# A nanobody interface with a bacterial four-helix bundle protein

The target is a bacterial four-helix bundle protein with the sequence: MIVADLSERLYNFALKIVQLVRVLPKELSAFEIGRQLLRSGTSIAANYEEAKAGFSREDFTYKMSICFKEAKETNFWLRILRDSKIIGESSLKDLIAESDEIQKILAQSVKTLKNKN

The starting binder is a nanobody (VHH) with the sequence: EVQLLESGGGLVQPGGSLRLSCAASGFSLGDFETSWVRQAPGKGPEWVSGISGDGSSTYYADSVKGRFTISRDNSKNTLYLQMNSLRAEDTAVYYCAKTLGFINGLVIILYRGQGTLVTVSS

Modelled complex:
């Protein structure tokens, strides 16, 4: 059984999103996609910290659902960057893989919360 | 504000017993999974035992099965760990934790207390 600190993992992911956006090409499509990616990618960690502060199971579950929604959106924008070839695929590979893992953890967390007392 | 206050630690000889307590406030033990996590000097945290929010399921790490028992008293909002047949390798700071566990072999710590030290030494 592995003990995990999800706060630190999400924070580090947010930092990597910031660094990616900083190196996107200077063109309209990259700016607009980058703006959305920056918002969604950093919001995962921010909403997770807010969720942990919740006092009820219902409130915690709702806020975790928001974290999951932001993770899905972040993965979507990363895949758009990859498939549009705005930036090299090698720059995105590890970040897309991490966003997939974050999505899975959050999806399972929400499922567990909804199926228990 | 979530608070978890551990007590009951101390020095004990190998083969001895201790009972740890954790007074919880700011949430109900009946609403969330709670766990005991320990950290030996110079090592990373190790999950020890957990109990589901509704109390229907208890879980133990292989290293403590048959020796440790998790329980709780909902009227006092207090979690317990009964530790029997203690060994030197059980020496650690023991933390009570509000957790979200058993997600693909993961236990996620949401909050933990400051811990209580258990030393098993002759």
């Amino acid at each position: 059984m592995i003990v995990a600190d999800l706060s630190e993992r999400l924070y580090n992911f947010a930092l990597k999103i910031v660094q990616l956006v900083r190196v996107l090409p200077k063109e309209l499509s990259a700016f607009e996609i980058g703006r959305q990616l920056l918002r969604s990618g950093t919001s995962i960690a921010a909403n997770y910290e807010e969720a942990k502060a919740g006092f009820s199971r219902e409130d915690f579950t709702y806020k975790m659902s928001i974290c999951f929604k932001e993770a899905k959106e972040t993965n979507f924008w990363l895949r758009i960057l990859r498939d549009s070839k705005i930036i090299g695929e090698s720059s995105l590979k590890d970040l897309i893989a991490e966003s997939d893992e974050i999505q899975k953890i959050l999806a399972q967390s929400v499922k567990t919360l909804k199926n228990k007392n | 504000e979530v608070q978890l206050l551990e007590s009951g630690g101390g020095l004990v000889q190998p083969g001895g017993s201790l009972r740890l307590s954790c007074a919880a406030s700011g949430f109900s033990l009946g609403d969330f999974e709670t766990s005991w996590v320990r950290q030996a000097p110079g090592k990373g945290p190790e999950w020890v035992s957990g109990i589901s929010g509704d109390g229907s399921s208890t879980y133990y790490a292989d290293s403590v099965k048959g020796r440790f028992t998790i329980s709780r008293d909902n009227s006092k909002n207090t979690l317990y760990l009964q530790m029997n047949s203690l060994r030197a390798e059980d020496t650690a700071v023991y933390y009570c934790a509000k957790t979200l566990g058993f997600i693909n072999g993961l236990v996620i710590i949401l909050y933990r207390g400051q811990g209580t030290l258990v030393t098993v030494s002759s």

The site has three parts. The target's N-terminus, from Met1 to Ala4, offers a short strand that pairs with the backbone of the binder's third complementarity-determining region (CDR3), while binder framework residues Pro45 and Trp47 rest against its side chains. A stretch of helix and loop, from target Tyr48 to Phe60, meets both CDR1 and CDR3. The target's C-terminal helix and tail, from Ile105 to Asn117, complete the surface.

Residues are numbered sequentially along each chain, without an antibody numbering scheme. All structures and outcomes here reflect a computational prediction of the interface, and none is a laboratory measurement.

## CDR3 and the target's two ends

Round 1 introduces Ile103Pro into the binder's CDR3, where the isoleucine only grazes target Thr112. The predicted outcome is a loss of binding relative to the starting design, which is retained. The variant cannot be placed on the target with confidence. So slight a contact does not explain the loss, although proline restricts the backbone and may not suit the loop in this sequence context.

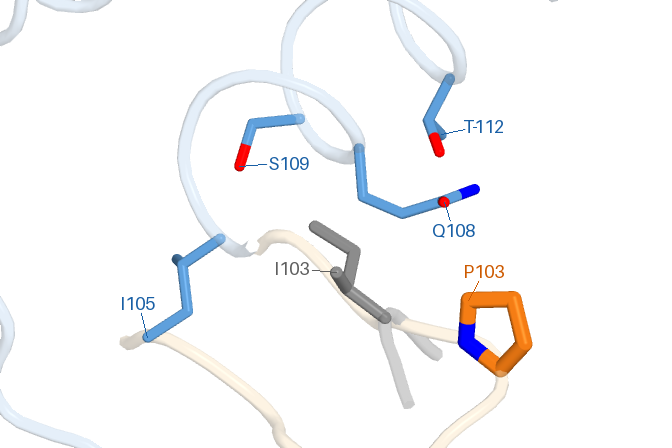
Ile103Pro is laid onto the earlier design's pose, with the old side chain in gray, the new one in orange, and target Ile105, Gln108, Ser109 and Thr112 in blue. Here and below, any dashes link polar atoms that lie close in one sampled model; the text follows the consensus of the predictions, so the two can differ.

In round 2, Leu106Val shortens a binder side chain that lies against target Ile2. The variant shows reduced predicted binding, and no reliable arrangement of the complex emerges. Valine is still hydrophobic, but it branches closer to the backbone and may lack the reach to cover the target strand.

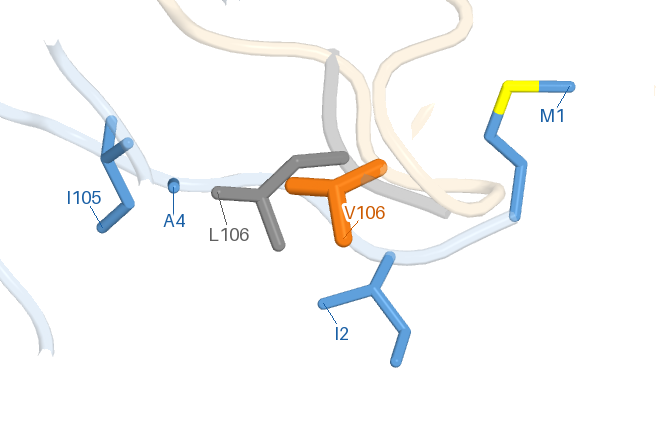
Leu106Val is shown with target Met1, Ile2, Ala4 and Ile105.

Round 3 tests Val107Glu. The binder's valine contacts target Met1 and forms backbone hydrogen bonds with target Ile2 and Ala4. Modelled engagement of the target wanes, leaving the binder's position uncertain. Glutamate probably brings a charge into a nonpolar contact, and it is less inclined than valine to form a strand.

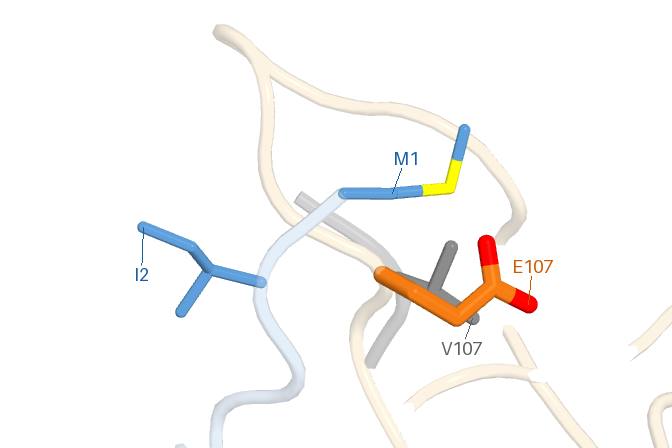
Val107Glu appears beside target Met1 and Ile2.

## The target's tail and helical surface

Round 4 makes Gly30Pro in the binder's CDR1, at a glycine that just brushes target Asn117. The outcome is no real change in predicted binding, so the starting design stays in place. The proline has no persistent contact with the target, which suggests that this peripheral position tolerates a stiffer residue without profiting from it.

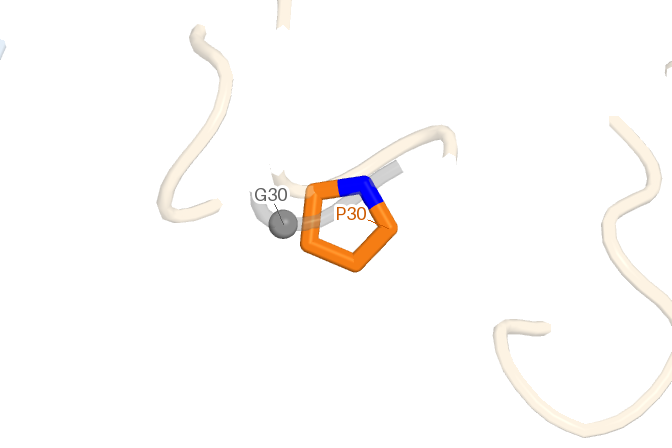
Gly30Pro is shown with no target residue close enough to be drawn.

In round 5, Tyr111Glu replaces a CDR3 tyrosine that leans on target Lys52. The variant shows improved predicted binding and becomes the best design so far. Glu111 forms a salt bridge with the same lysine, and a complementary charge plausibly serves this spot better than an aromatic ring does.

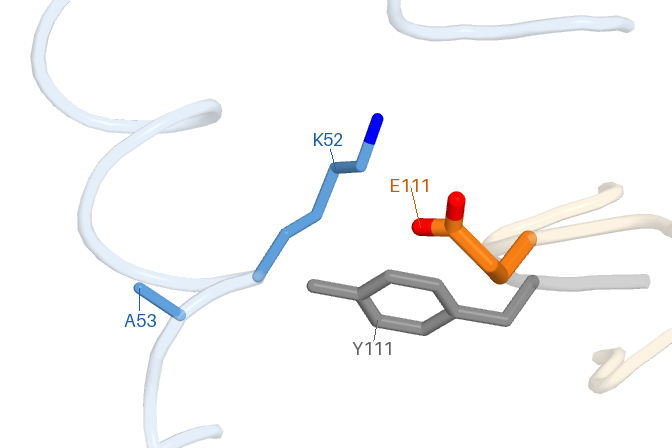
Tyr111Glu is drawn with target Lys52 and Ala53.

With Glu111 carried forward, round 6 adds Leu100Lys at a binder leucine that sits against target Ser109 and Leu113. Predicted engagement falls sharply, and the variant has no dependable placement. The leucine likely covers a nonpolar patch on the C-terminal helix, where lysine would have to shed water without finding an opposite charge.

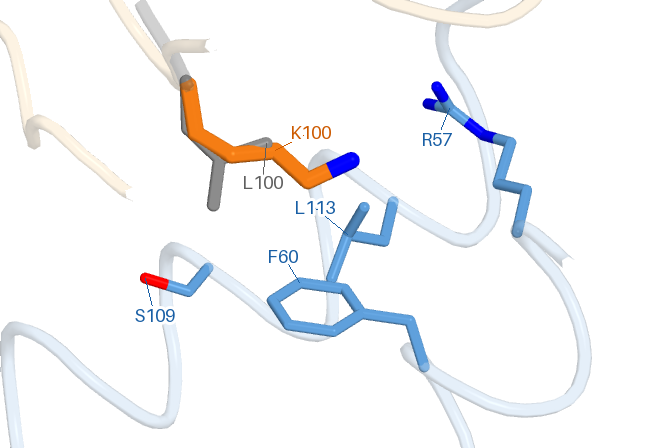
Leu100Lys is laid onto the earlier design's pose among target Arg57, Phe60, Ser109 and Leu113.

Round 7 makes the same substitution farther along CDR3, as Leu110Lys, where the leucine touches target Tyr48 and Phe60. The outcome is a large loss of predicted binding, with no well-defined complex. These two aromatic rings appear to need a hydrophobic partner, and the charged end of lysine would be a poor match.

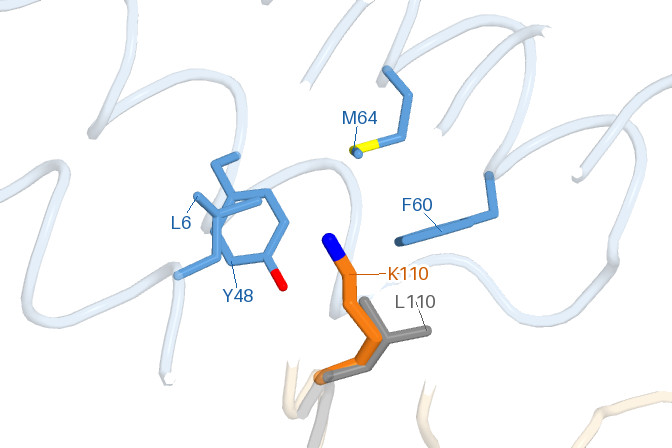
Leu110Lys is laid onto the earlier design's pose with target Leu6, Tyr48, Phe60 and Met64.

## The edge of the strand pairing and CDR1

Round 8 tests Gly105Tyr, at a binder glycine whose backbone hydrogen-bonds to that of target Ile2. The variant shows reduced computed binding, and its position on the target is unresolved. Glycine can adopt backbone angles that are costly for other residues, and the loop may rely on this freedom as it enters the pairing.

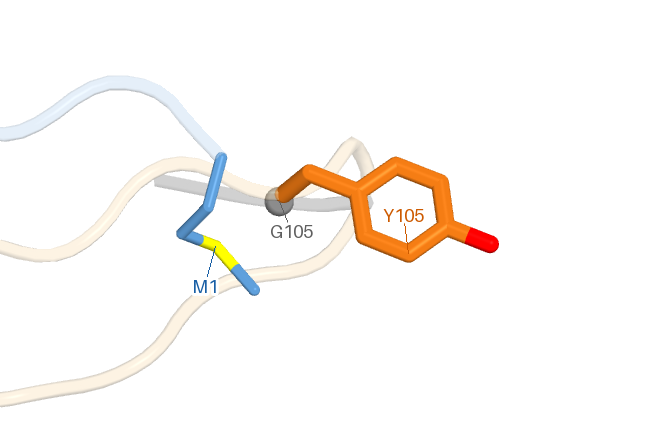
Gly105Tyr is shown near target Met1.

Round 9 introduces Glu33Thr into CDR1. The glutamate forms a salt bridge with target Lys116 in the starting design but has no stable target contact in the best design so far. Predicted engagement wanes, and the threonine variant cannot be positioned reliably. The immediate contacts do not account for this, though a looser attraction to Lys116 may be lost.

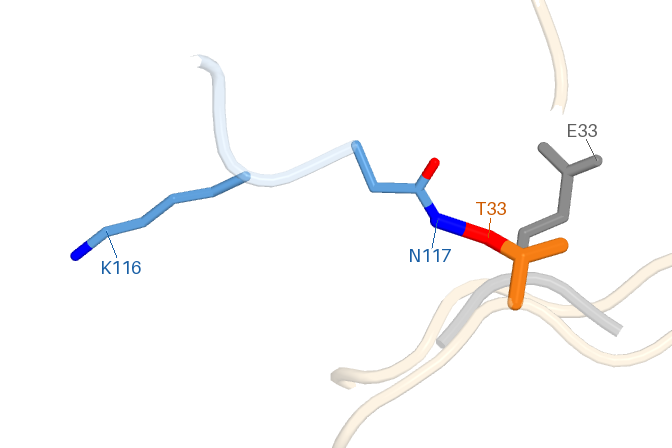
Glu33Thr appears with target Lys116 and Asn117.

In round 10, Phe32Glu replaces the neighbouring binder residue, whose ring lies against target Arg57. The predicted outcome is a loss of binding, and no trustworthy model of the complex results. Although glutamate could in principle pair with arginine, the broad surface of the ring seems to matter more here than an opposite charge.

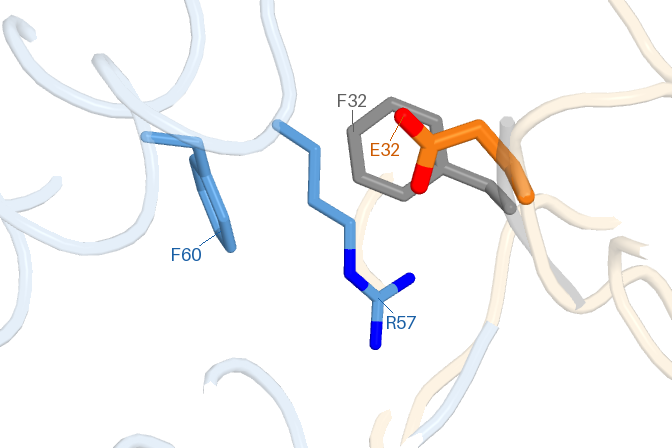
Phe32Glu is laid onto the earlier design's pose beside target Arg57 and Phe60.

Round 11 applies Gly105Val to the binder glycine that bonds with the backbone of target Ile2. The variant shows greatly reduced predicted binding and takes up no clear position. Both tyrosine and valine fit the inference that this site needs glycine, and valine's branching next to the backbone may make it the harder to accommodate.

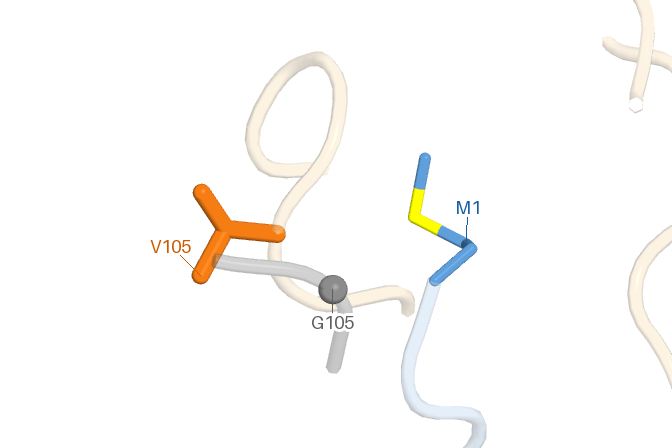
Gly105Val is drawn near target Met1.

## CDR3 between the strand and the helices

Round 12 makes Phe102Leu, at a binder ring in contact with target Gln108 and Ser109. Modelled engagement intensifies, and this variant, which retains Glu111, becomes the best design so far. Leu102 still touches Gln108, while binder Leu100 gains a contact with target Thr112 and binder Ile103 gains one with target Gln108. The smaller side chain may let its neighbours settle closer to the helix.

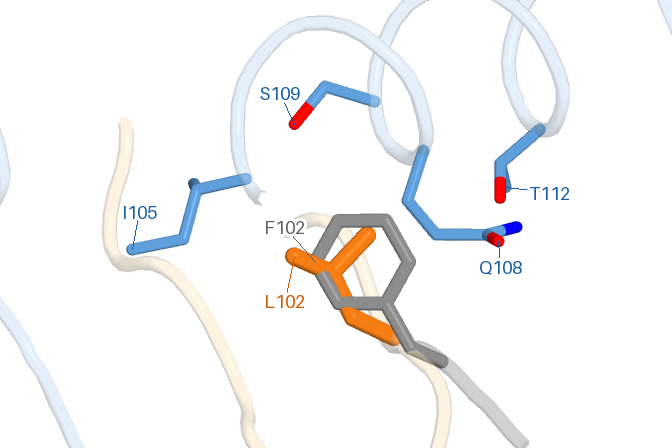
Phe102Leu is shown with target Ile105, Gln108, Ser109 and Thr112.

In round 13, Val107Thr exchanges a methyl group for a hydroxyl in the binder residue that touches target Met1 and pairs with target Ile2 and Ala4. The outcome is a loss of predicted binding. Threonine keeps the backbone bonds but gives up the Met1 contact. Binder Asn104 gains a hydrogen bond to target Gln108, whereas binder Ile103 leaves that residue and binder Gly105 loses its bond to target Ile2. Together with Val107Glu, this suggests that the position needs a nonpolar side chain as well as backbone pairing.

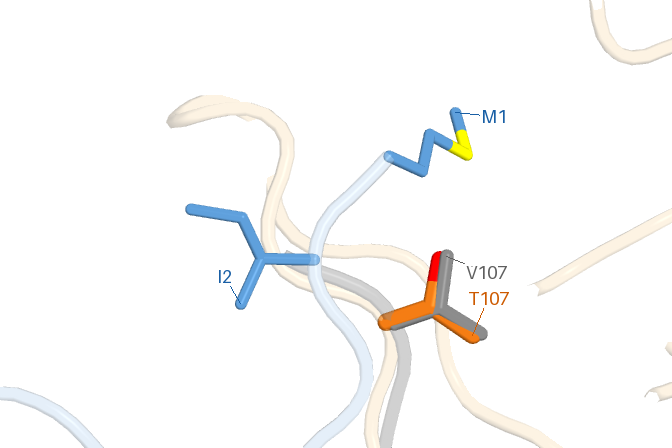
Val107Thr appears beside target Met1 and Ile2.

Round 14 applies Ile103Pro to the best design so far, in which the binder's isoleucine rests on target Gln108. The variant shows greatly improved predicted binding and is carried forward. Pro103 itself only skims target Thr112, but binder Asp54 in CDR2 gains a backbone hydrogen bond with target Asn117, and binder Leu106 gains a contact with target Ala4.

Proline may therefore act by holding the loop in a favourable shape. The same mutation was unfavourable in round 1, so its effect depends on Leu102, Glu111 or both. Adjacent Leu102 is the more plausible partner, but no variant separates the two.

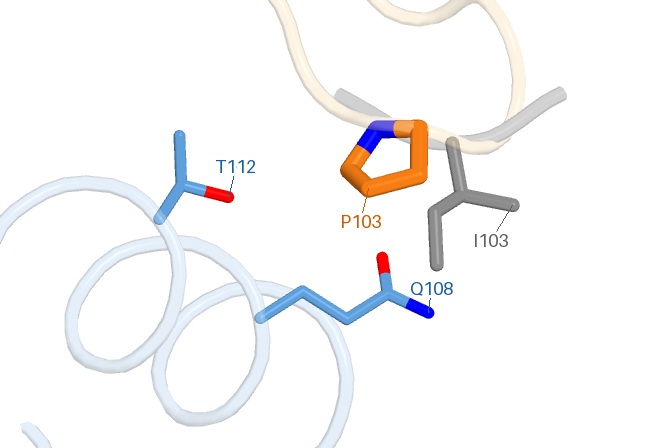
Ile103Pro is drawn with target Gln108 and Thr112.

Round 15 tests Leu110Gly, removing the binder side chain that meets target Phe60. Predicted engagement wanes. The glycine makes only a glancing contact with target Lys52, binder Glu111 now lies against that lysine, and binder Asp31 loses its backbone hydrogen bond to target Arg57. As with lysine at this position, the likely cost is the loss of hydrophobic cover for Phe60.

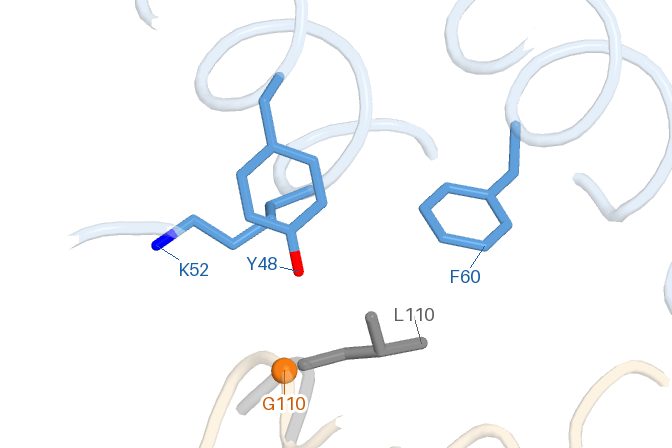
Leu110Gly is shown with target Tyr48, Lys52 and Phe60.

## The target's loops and C-terminal helix

In round 16, Gly30Ser alters a CDR1 glycine whose backbone now hydrogen-bonds to target Asn117. The computed outcome is no real change in binding, and the mutation is not kept. Serine makes the same bond, consistent with a position where the side chain contributes little.

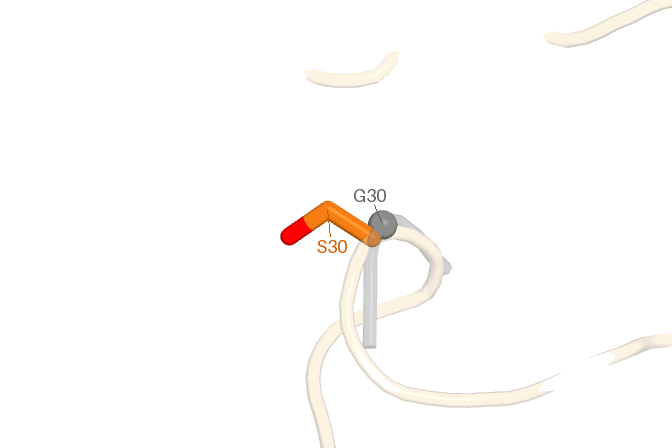
Gly30Ser appears with no target residue near enough to be drawn.

Round 17 introduces Leu102Tyr, where the binder's leucine now touches both Gln108 and Ser109 of the target. The variant shows much reduced predicted binding. Tyrosine finds no lasting contact, and the binder also loses those of Phe32 with target Ser56, Asp54 with target Asn117, and Leu106 with target Ala4. Since leucine also outranks phenylalanine, an aromatic ring may be too bulky here and may shift the binder as a whole.

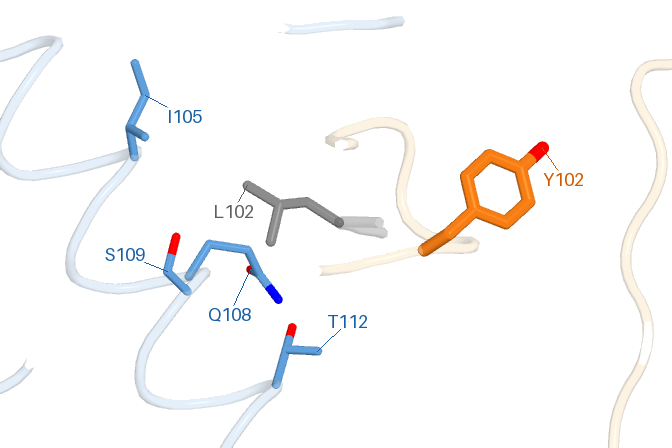
Leu102Tyr is drawn with target Ile105, Gln108, Ser109 and Thr112.

Round 18 makes Phe27Leu in CDR1, at a ring in marginal contact with target Phe55. Modelled engagement drops steeply. Leu27 has no consistent target contact, binder Asp31 and Asp54 lose their hydrogen bonds to target Arg57 and Asn117 respectively, and binder Phe32 parts from target Phe60. These distant losses suggest that Phe27 supports the shape of CDR1 and thereby positions other residues.

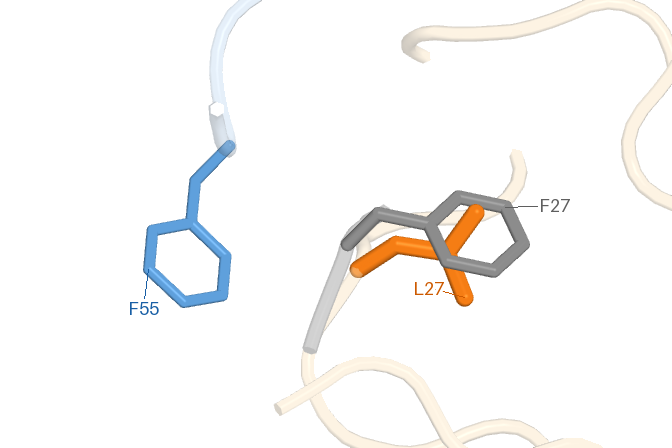
Phe27Leu is shown beside target Phe55.

## The interface as a whole

The best design overall comes from round 14 and carries Phe102Leu + Ile103Pro + Tyr111Glu. It ranks far above the starting design in predicted binding, and its interface is modelled with confidence.

Its sequence is: EVQLLESGGGLVQPGGSLRLSCAASGFSLGDFETSWVRQAPGKGPEWVSGISGDGSSTYYADSVKGRFTISRDNSKNTLYLQMNSLRAEDTAVYYCAKTLGLPNGLVIILERGQGTLVTVSS

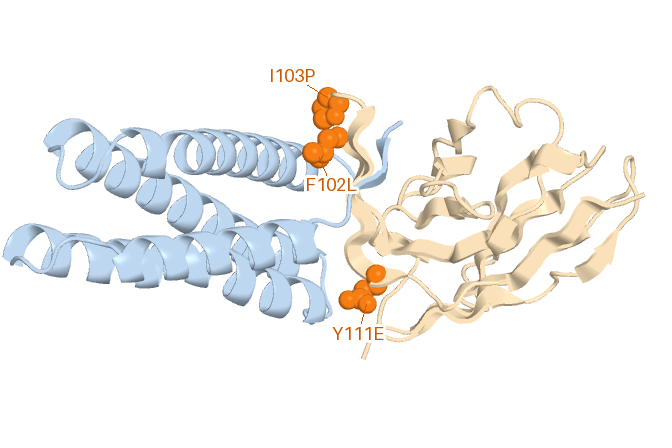
The final complex is shown with the target in pale blue, the binder in pale orange, and the side chains that differ from the start as orange spheres.

The predictions favour a binder whose CDR3 pairs with the target's N-terminal strand through the backbones of Gly105, Val107 and Ile109. Position 105 does best as glycine, while leucine at 106 and valine at 107 supply nonpolar contacts with target Ile2 and Met1. On the helices, they favour leucine at binder position 100 against target Ser109, Thr112 and Leu113, at 102 against target Gln108 and Ser109, and at 110 against target Phe60.

Proline is favoured at binder position 103 once Leu102 and Glu111 are present. Glutamate is preferred to tyrosine at 111, although its salt bridge with target Lys52 is not among the final design's steady contacts. In CDR1, the predictions favour Phe32 against target Ser56, Arg57 and Phe60, and they favour keeping Phe27 and Glu33 despite their limited direct contact. Position 30 tolerates both substitutions tried.

The binder changes to avoid, by these predictions, are lysine at 100 or 110, glutamate at 32, a polar residue at 107, an aromatic ring at 102, a bulky residue at 105, and a trimmed side chain at 27, 106 or 110.